The target was GrpE from Bacteroidota, given here as a sequence that may represent one domain of the protein. GrpE is the nucleotide exchange factor of the DnaK chaperone.

Target sequence: MSKHKDQEENELIEENNNQENSVKESESTENMSDNKQELTPEEKLAQEKDKFIRLFAEFDNYKKRTTKERLDQIKYSNKDMVEALLPVLDDFDRAIKELEKDDKSADALEGIKLIYNKLFNTLKEKGVSIIEVNPGDDFNIDLHEAITQIPAPDQNLKDKIVDVVQQGYLLHDKVIRYAKVVVGK

The binder was a minibinder of 67 residues, built largely from two helices that lay against the target.

Starting binder sequence: GKEKQIEILERFIPVFKRNKVYFEEQAEIAKKELGNEVKTENYLFFAKLMAEIYDDAIKVLEKVLAQ

Backbone model:
């Protein structure tokens, strides 16, 4: 039943016509490859190297194109530039939150906060603001994105915001990223 | 304590270093792509600013770690 599966690569080669590449055609000749093929082991290796090189180049071109697209958007849009910088704000927010958990990190925390404030003040001059969200606030579909609902820890938080998972931002009057929140139910 | 501080700093320093390099590379790409024209001076300025921001943050964290 399975013995007919060799046909995909067992195609007889025009084996007699291998030339410059010192090819040993074929399947039934070389013990080195144990294969009956139109291509020599060196030719198969070259084909596999070519496939790898092409796959690597395709991946590299995808990365370059994606990076270029972001650069072009940033060049021509304050909105796109600010959106590309939001992960930087998130990195500092995470670092600040982690440093706040450790009393011995007060000097690092102070230094990082000063740098964060410098960055954020520059963005504020460009019109960026934080979507202010506190526990107990009403969910507002224009400003917030509910990522999940949990049983309210307090009846006062039923149908209200319980927690902020990711900060949201405005550029002037437009939301550039919704605040990601947890809503009580 | 001190061990928790070291753990936190050693986690964030590599991230900040990678991001610094990323923005340095973006600034170099933008400079090459734009030639000498400063039509997108704003983008080049921000890429350099971000690299400096991360460099400053790295220096703060490494100074504390060396104590």

The structures and binding effects described here were all computed, and none was measured. Each step tried one or more substitutions in the incumbent, the best design so far, and a variant replaced the incumbent only if its predicted binding ranked higher.

The site lay mainly on two target helical stretches, S77 to K101 and A108 to K126, with D102, K104 and S105 in the loop between them. It combined a nonpolar surface, including the target's M81, L85, V88, F92, L99, I115 and L119, with charged residues such as D91, E98 and D102. In the starting model, binder residues F23, F46, M50 and I53 covered much of the nonpolar surface. Polar contacts surrounded them: the binder's R11 formed a salt bridge with the target's E98, while its N19 and Y54 hydrogen-bonded to the target's D91.

## Step 1: K4->E, N19->L and L49->M

These three substitutions were made together in the starting design, and the variant ranked lower in predicted binding. The incumbent was retained. In helix 1, K4 had rested against the target's D102 and N19 had hydrogen-bonded to the target's D91; in helix 2, L49 had touched the target's T122. None of the three new side chains could be placed reliably, so their contacts are unknown. Glutamate near D102 would probably have set two negative charges against each other, but the combined result does not show which substitution was responsible.

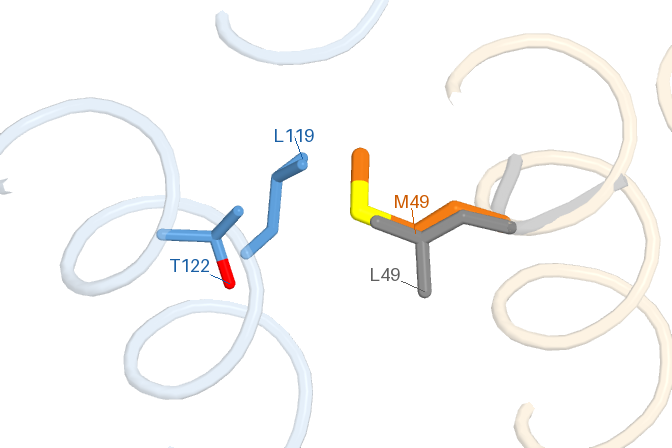
The L49->M substitution is shown in close-up, with the old side chain in gray, the new one in orange and the target's L119 and T122 in blue. In every panel, a dashed line is a polar contact in that particular model; some don't hold up in repeat predictions, and the text doesn't count them.

## Step 2: F12->I

This single substitution in helix 1 ranked higher than the incumbent, and the isoleucine was carried forward. F12 had lain against the target's R94, A95 and E98, whereas I12 met the target's A95 and L99. A compact aliphatic side chain probably suited those two nonpolar neighbors better than a large ring beside charged ones. Elsewhere, the binder's K4 side chain gained a hydrogen bond to the backbone of the target's K101, and F16 reached the target's F92. The binder's I8 lost its contact with the target's L99.

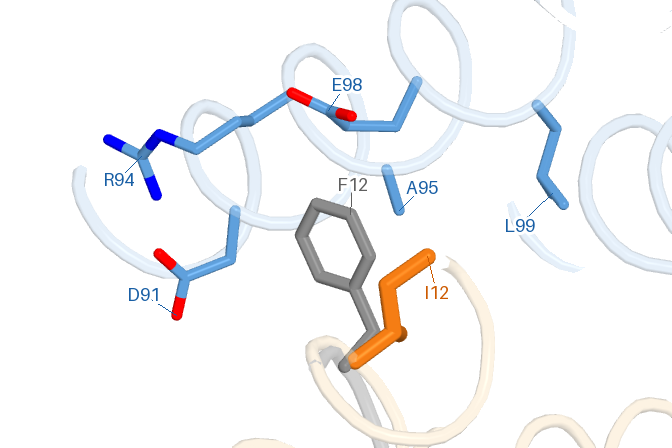
The F12->I substitution is shown near the target's A95, L99, R94, E98 and D91.

## Step 3: G1->W

Tryptophan replaced glycine at the binder's first residue, which sat in a loop, and the predicted ranking fell by a large margin. The incumbent stayed in place. The backbone of G1 had formed a hydrogen bond to the target's D102. No dependable position was obtained for W1, so it is unclear whether that bond survived. The bulky, mostly nonpolar side chain was probably a poor match for a polar stretch containing the target's D102 and K104.

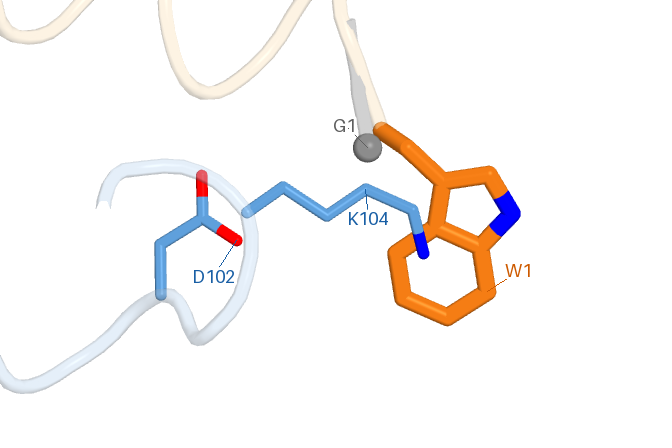
The G1->W substitution is shown beside the target's D102 and K104.

## Step 4: I53->T

Threonine took the place of isoleucine in helix 2, and the variant ranked much higher than the incumbent, which it replaced. I53 had touched the target's F92, I115, K118 and L119; T53 kept only F92 and L119. Around it, binder residues I8, F16 and L49 gained contacts with the target's L99, D91 and L119, respectively. Two polar contacts disappeared: the hydrogen bond from the binder's K4 to the backbone of the target's K101, and the salt bridge between the binder's D56 and the target's K118. This mixed exchange does not explain so large a gain. The smaller threonine may have eased the local fit, but that remains an inference.

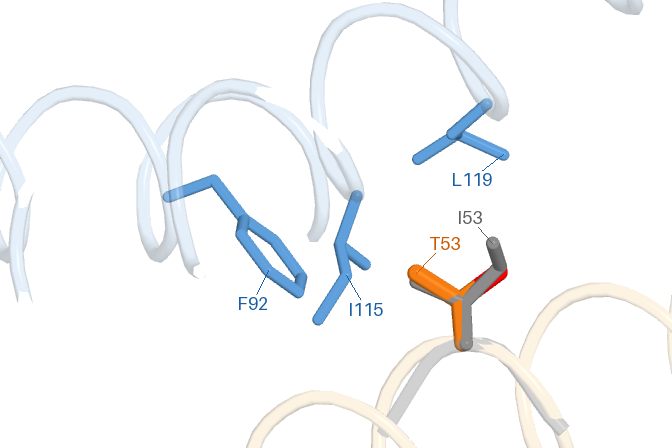
The I53->T substitution is shown against the target's F92, I115 and L119.

## Step 5: N19->K

With lysine in place of asparagine in helix 1, predicted binding was about level with the incumbent, and the substitution was not kept. N19 had hydrogen-bonded to the target's D91, and K19 formed a salt bridge with the same residue. Both side chains offered a polar partner to the acidic D91, which may be why the exchange made little difference.

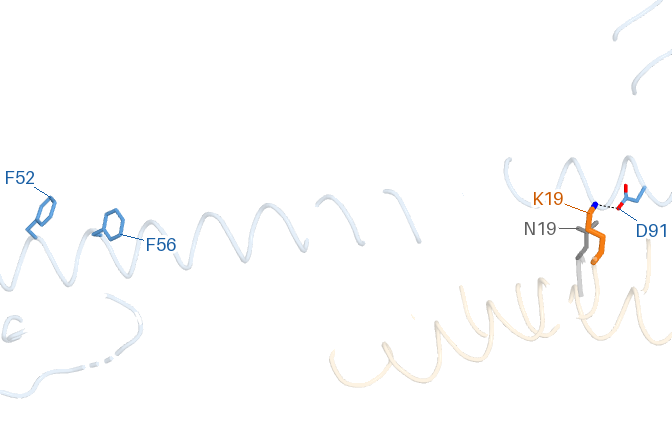
The N19->K substitution is shown with the target's D91, F52 and F56.

## Step 6: A57->W

Here tryptophan replaced alanine in helix 2, and the variant ranked far lower. It was set aside. The small A57 had sat against the target's F92. The model gave no trustworthy placement for W57, so its new contacts cannot be described. The likeliest reason is size, since a position occupied by a methyl group probably had little room for a double ring.

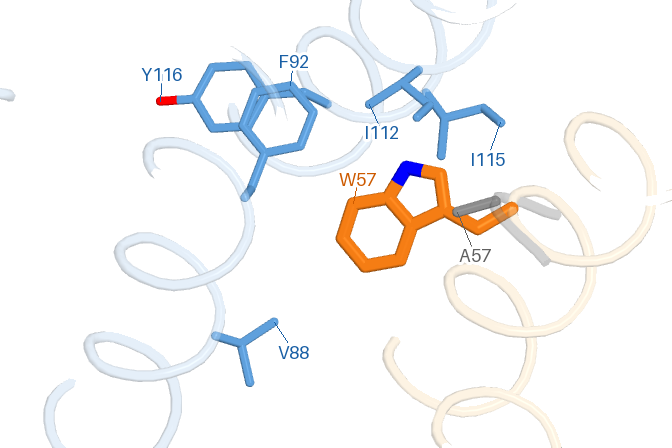
The A57->W substitution is shown near the target's F92, V88, I112, I115 and Y116.

## Step 7: R18->V

Valine at position 18 of helix 1 left the predicted ranking essentially unchanged, and the incumbent continued. Neither R18 nor V18 held a lasting contact with the target. The one recorded difference lay nearby, where the binder's F16 lost its contact with the target's D91. A side chain outside the interface would be expected to have little influence, even when a charged residue became a nonpolar one.

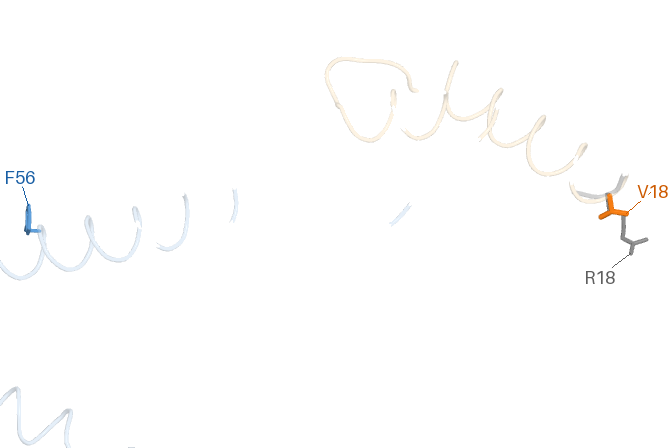
The R18->V substitution is shown with the target's F56, the nearest residue drawn.

## Step 8: M50->K

Lysine was substituted for methionine in helix 2, and predicted binding dropped steeply in the ranking. The variant was rejected. M50 had touched the target's L85, V88 and L119, while K50 kept L85 and V88 but lost L119. The binder's F23 also lost the target's L85, and its F46 lost the target's L123. A regained salt bridge between the binder's D56 and the target's K118 did not compensate. The probable cause was the placement of a positive charge among nonpolar side chains.

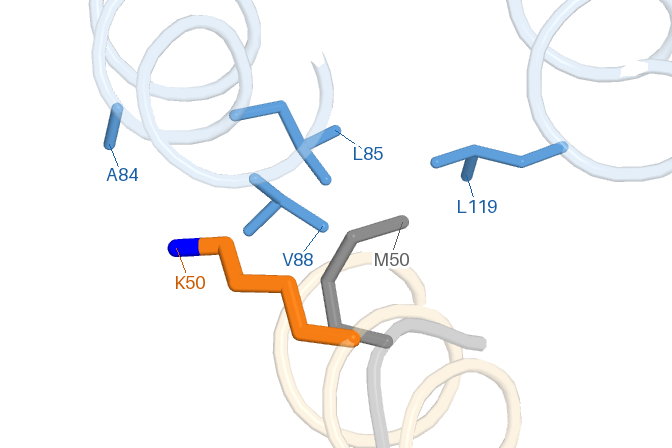
The M50->K substitution is shown among the target's L85, V88, L119 and A84.

## Step 9: G1->S

Serine replaced glycine at the first residue, with no meaningful change in rank, so the incumbent was retained. G1 had made only slight contact with the target's D102 and K104 in this design. In the variant, the backbone of S1 hydrogen-bonded to D102. The modelled binder also shifted on the target, so the new bond cannot be assigned simply to the serine side chain. Being small and polar, serine was at least compatible with this charged loop.

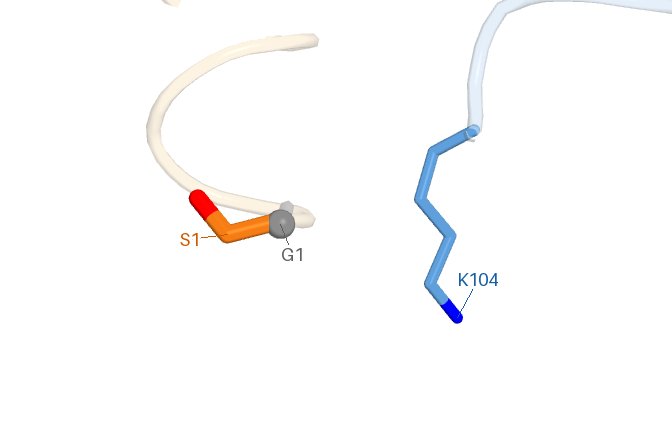
The G1->S substitution is shown beside the target's K104.

## Step 10: Y43->I

When isoleucine replaced tyrosine in helix 2, the variant and the incumbent ranked about equally. The tyrosine stayed. Both side chains lay against the target's M81, although the binder's F16 lost its contact with the target's D91 in the variant. Either an aromatic or an aliphatic side chain could apparently supply the nonpolar surface needed beside methionine.

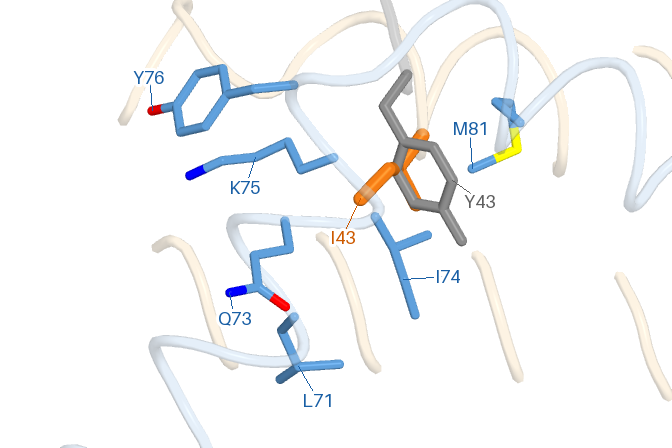
The Y43->I substitution is shown near the target's M81, K75, Y76, L71, Q73 and I74.

## Step 11: G1->S, N42->Q and M50->G

These three substitutions were combined, and the variant ranked higher than the incumbent. All three were carried forward. The backbone of S1 hydrogen-bonded to the target's D102. In helix 2, N42 had hydrogen-bonded to the target's N78, while Q42 lay against the target's M81 instead. M50 had covered the target's L85, V88 and L119; G50 retained only a marginal contact with L85. The binder's F16 gained the target's A95, and its F46 gained the target's V82. Removing the side chain at position 50 may have let neighboring residues settle closer, but the combined result does not isolate that effect. G1->S alone had ranked level against this same incumbent.

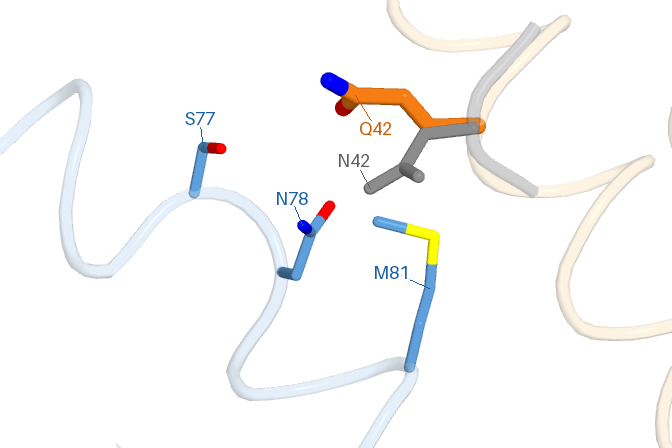
The N42->Q substitution is shown with the target's N78, M81 and S77.

## Step 12: Q42->N

This substitution restored asparagine at position 42 while leaving S1 and G50 in place. Its predicted ranking matched the incumbent's, and Q42 was kept. Q42 had touched the target's M81; N42 kept that contact and recovered the hydrogen bond to the target's N78. Both residues carry an amide group, which probably made them nearly interchangeable here. The result also suggests that glutamine was not essential to the preceding gain.

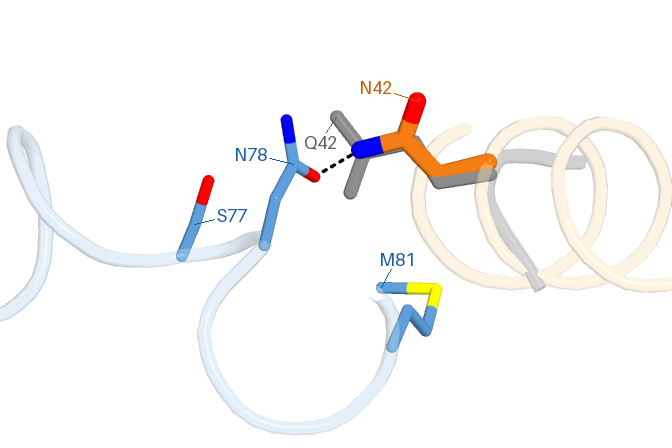
The Q42->N substitution is shown with the target's N78, M81 and S77.

## Step 13: R11->Q, Y54->N and A57->V

Made together, these substitutions gave a variant that ranked about the same as the incumbent, and none was adopted. R11 had formed a salt bridge with the target's E98, whereas Q11 made no lasting contact. Y54 had covered the target's V88, D91 and F92 and hydrogen-bonded to D91; N54 only grazed V88. V57, in contrast, kept the target's F92 and added I112 and I115. The binder's V15, N19 and F23 gained the target's D91, V88 and M81, respectively, while Q42 lost M81. Valine's added nonpolar contact may have offset the polar losses, but the three effects cannot be separated.

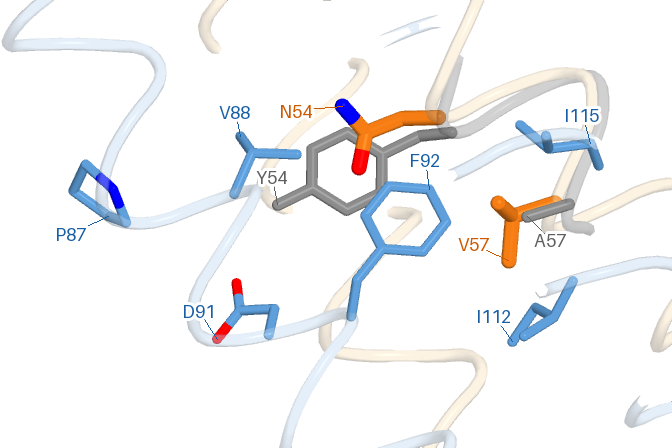
The Y54->N and A57->V substitutions are shown near the target's V88, D91, F92, I112, I115 and P87.

## Step 14: K4->R

Arginine replaced lysine near the start of helix 1, and the predicted ranking barely moved. The incumbent kept its lysine. K4 had rested against the target's D102. R4 preserved that contact and its side chain added a hydrogen bond to the backbone of the target's K101. Both residues are positively charged, which probably suited the acidic D102 in either case.

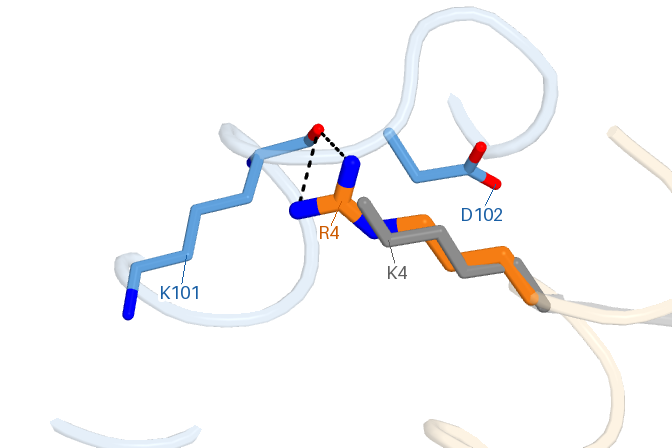
The K4->R substitution is shown with the target's K101 and D102.

## Step 15: F46->Y

Tyrosine was substituted for phenylalanine in helix 2, with a predicted ranking close to the incumbent's. The phenylalanine was retained. F46 had touched the target's N78, M81, V82, L85 and K126. Y46 kept all five and hydrogen-bonded to N78, while the binder's L49 gained the target's L85. The shared aromatic ring probably provided most of what this position needed, since the extra polar contact brought no clear advantage.

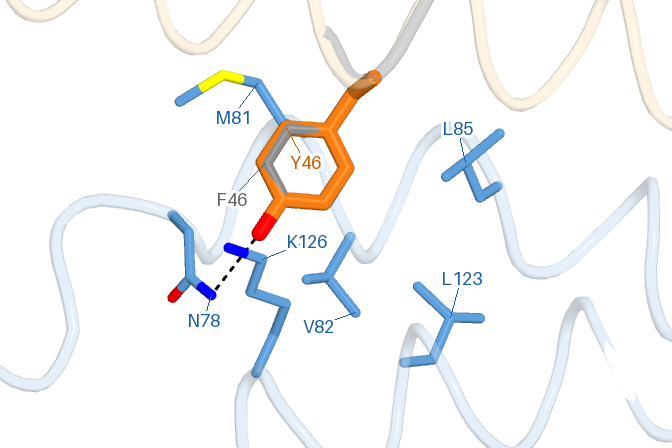
The F46->Y substitution is shown among the target's N78, M81, V82, L85, L123 and K126.

## The final design

The best design was the incumbent from step 11, carrying G1->S, F12->I, N42->Q, M50->G and I53->T. It ranked far higher than the starting design in predicted binding, and its interface was modelled with confidence.

Final binder sequence: SKEKQIEILERIIPVFKRNKVYFEEQAEIAKKELGNEVKTEQYLFFAKLGAETYDDAIKVLEKVLAQ

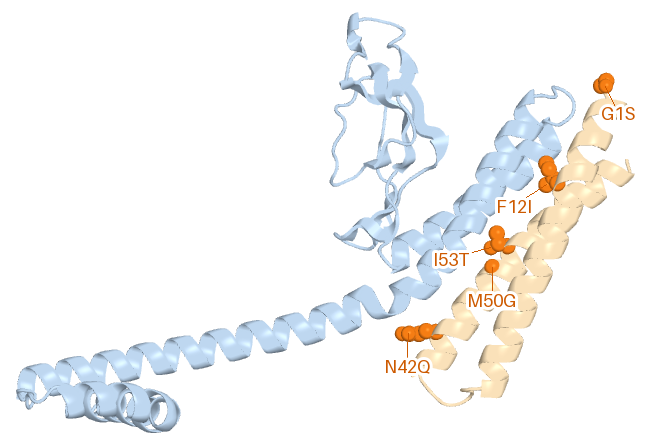
The whole final complex is shown with the target in pale blue, the binder in pale orange and the side chains that differ from the start as orange spheres.

## What this target favored in a binder

The predictions favored a nonpolar core with polar contacts around it. In helix 1, position 12 favored compact, aliphatic isoleucine against the target's A95 and L99. In helix 2, position 46 accepted either phenylalanine or tyrosine over the target's M81, V82 and L85, and position 43 needed only a nonpolar surface against M81. Position 53 favored threonine over isoleucine, although the contacts did not fully explain why.

Near the target's acidic residues, polar or positive side chains fitted best. Lysine and arginine served equally at position 4 beside D102, as did asparagine and lysine at position 19 beside D91. Glutamate at 4 and leucine at 19 appeared only in a lower-ranked combination, so the case against each is suggestive.

The clearest warnings concerned bulk and misplaced charge. Tryptophan was strongly disfavored at positions 1 and 57, and lysine was strongly disfavored at position 50. Glycine at 50 belonged to a favorable combination but was never tested alone. Small residues suited position 1, and position 57 held alanine, with valine tolerated only as part of a combination.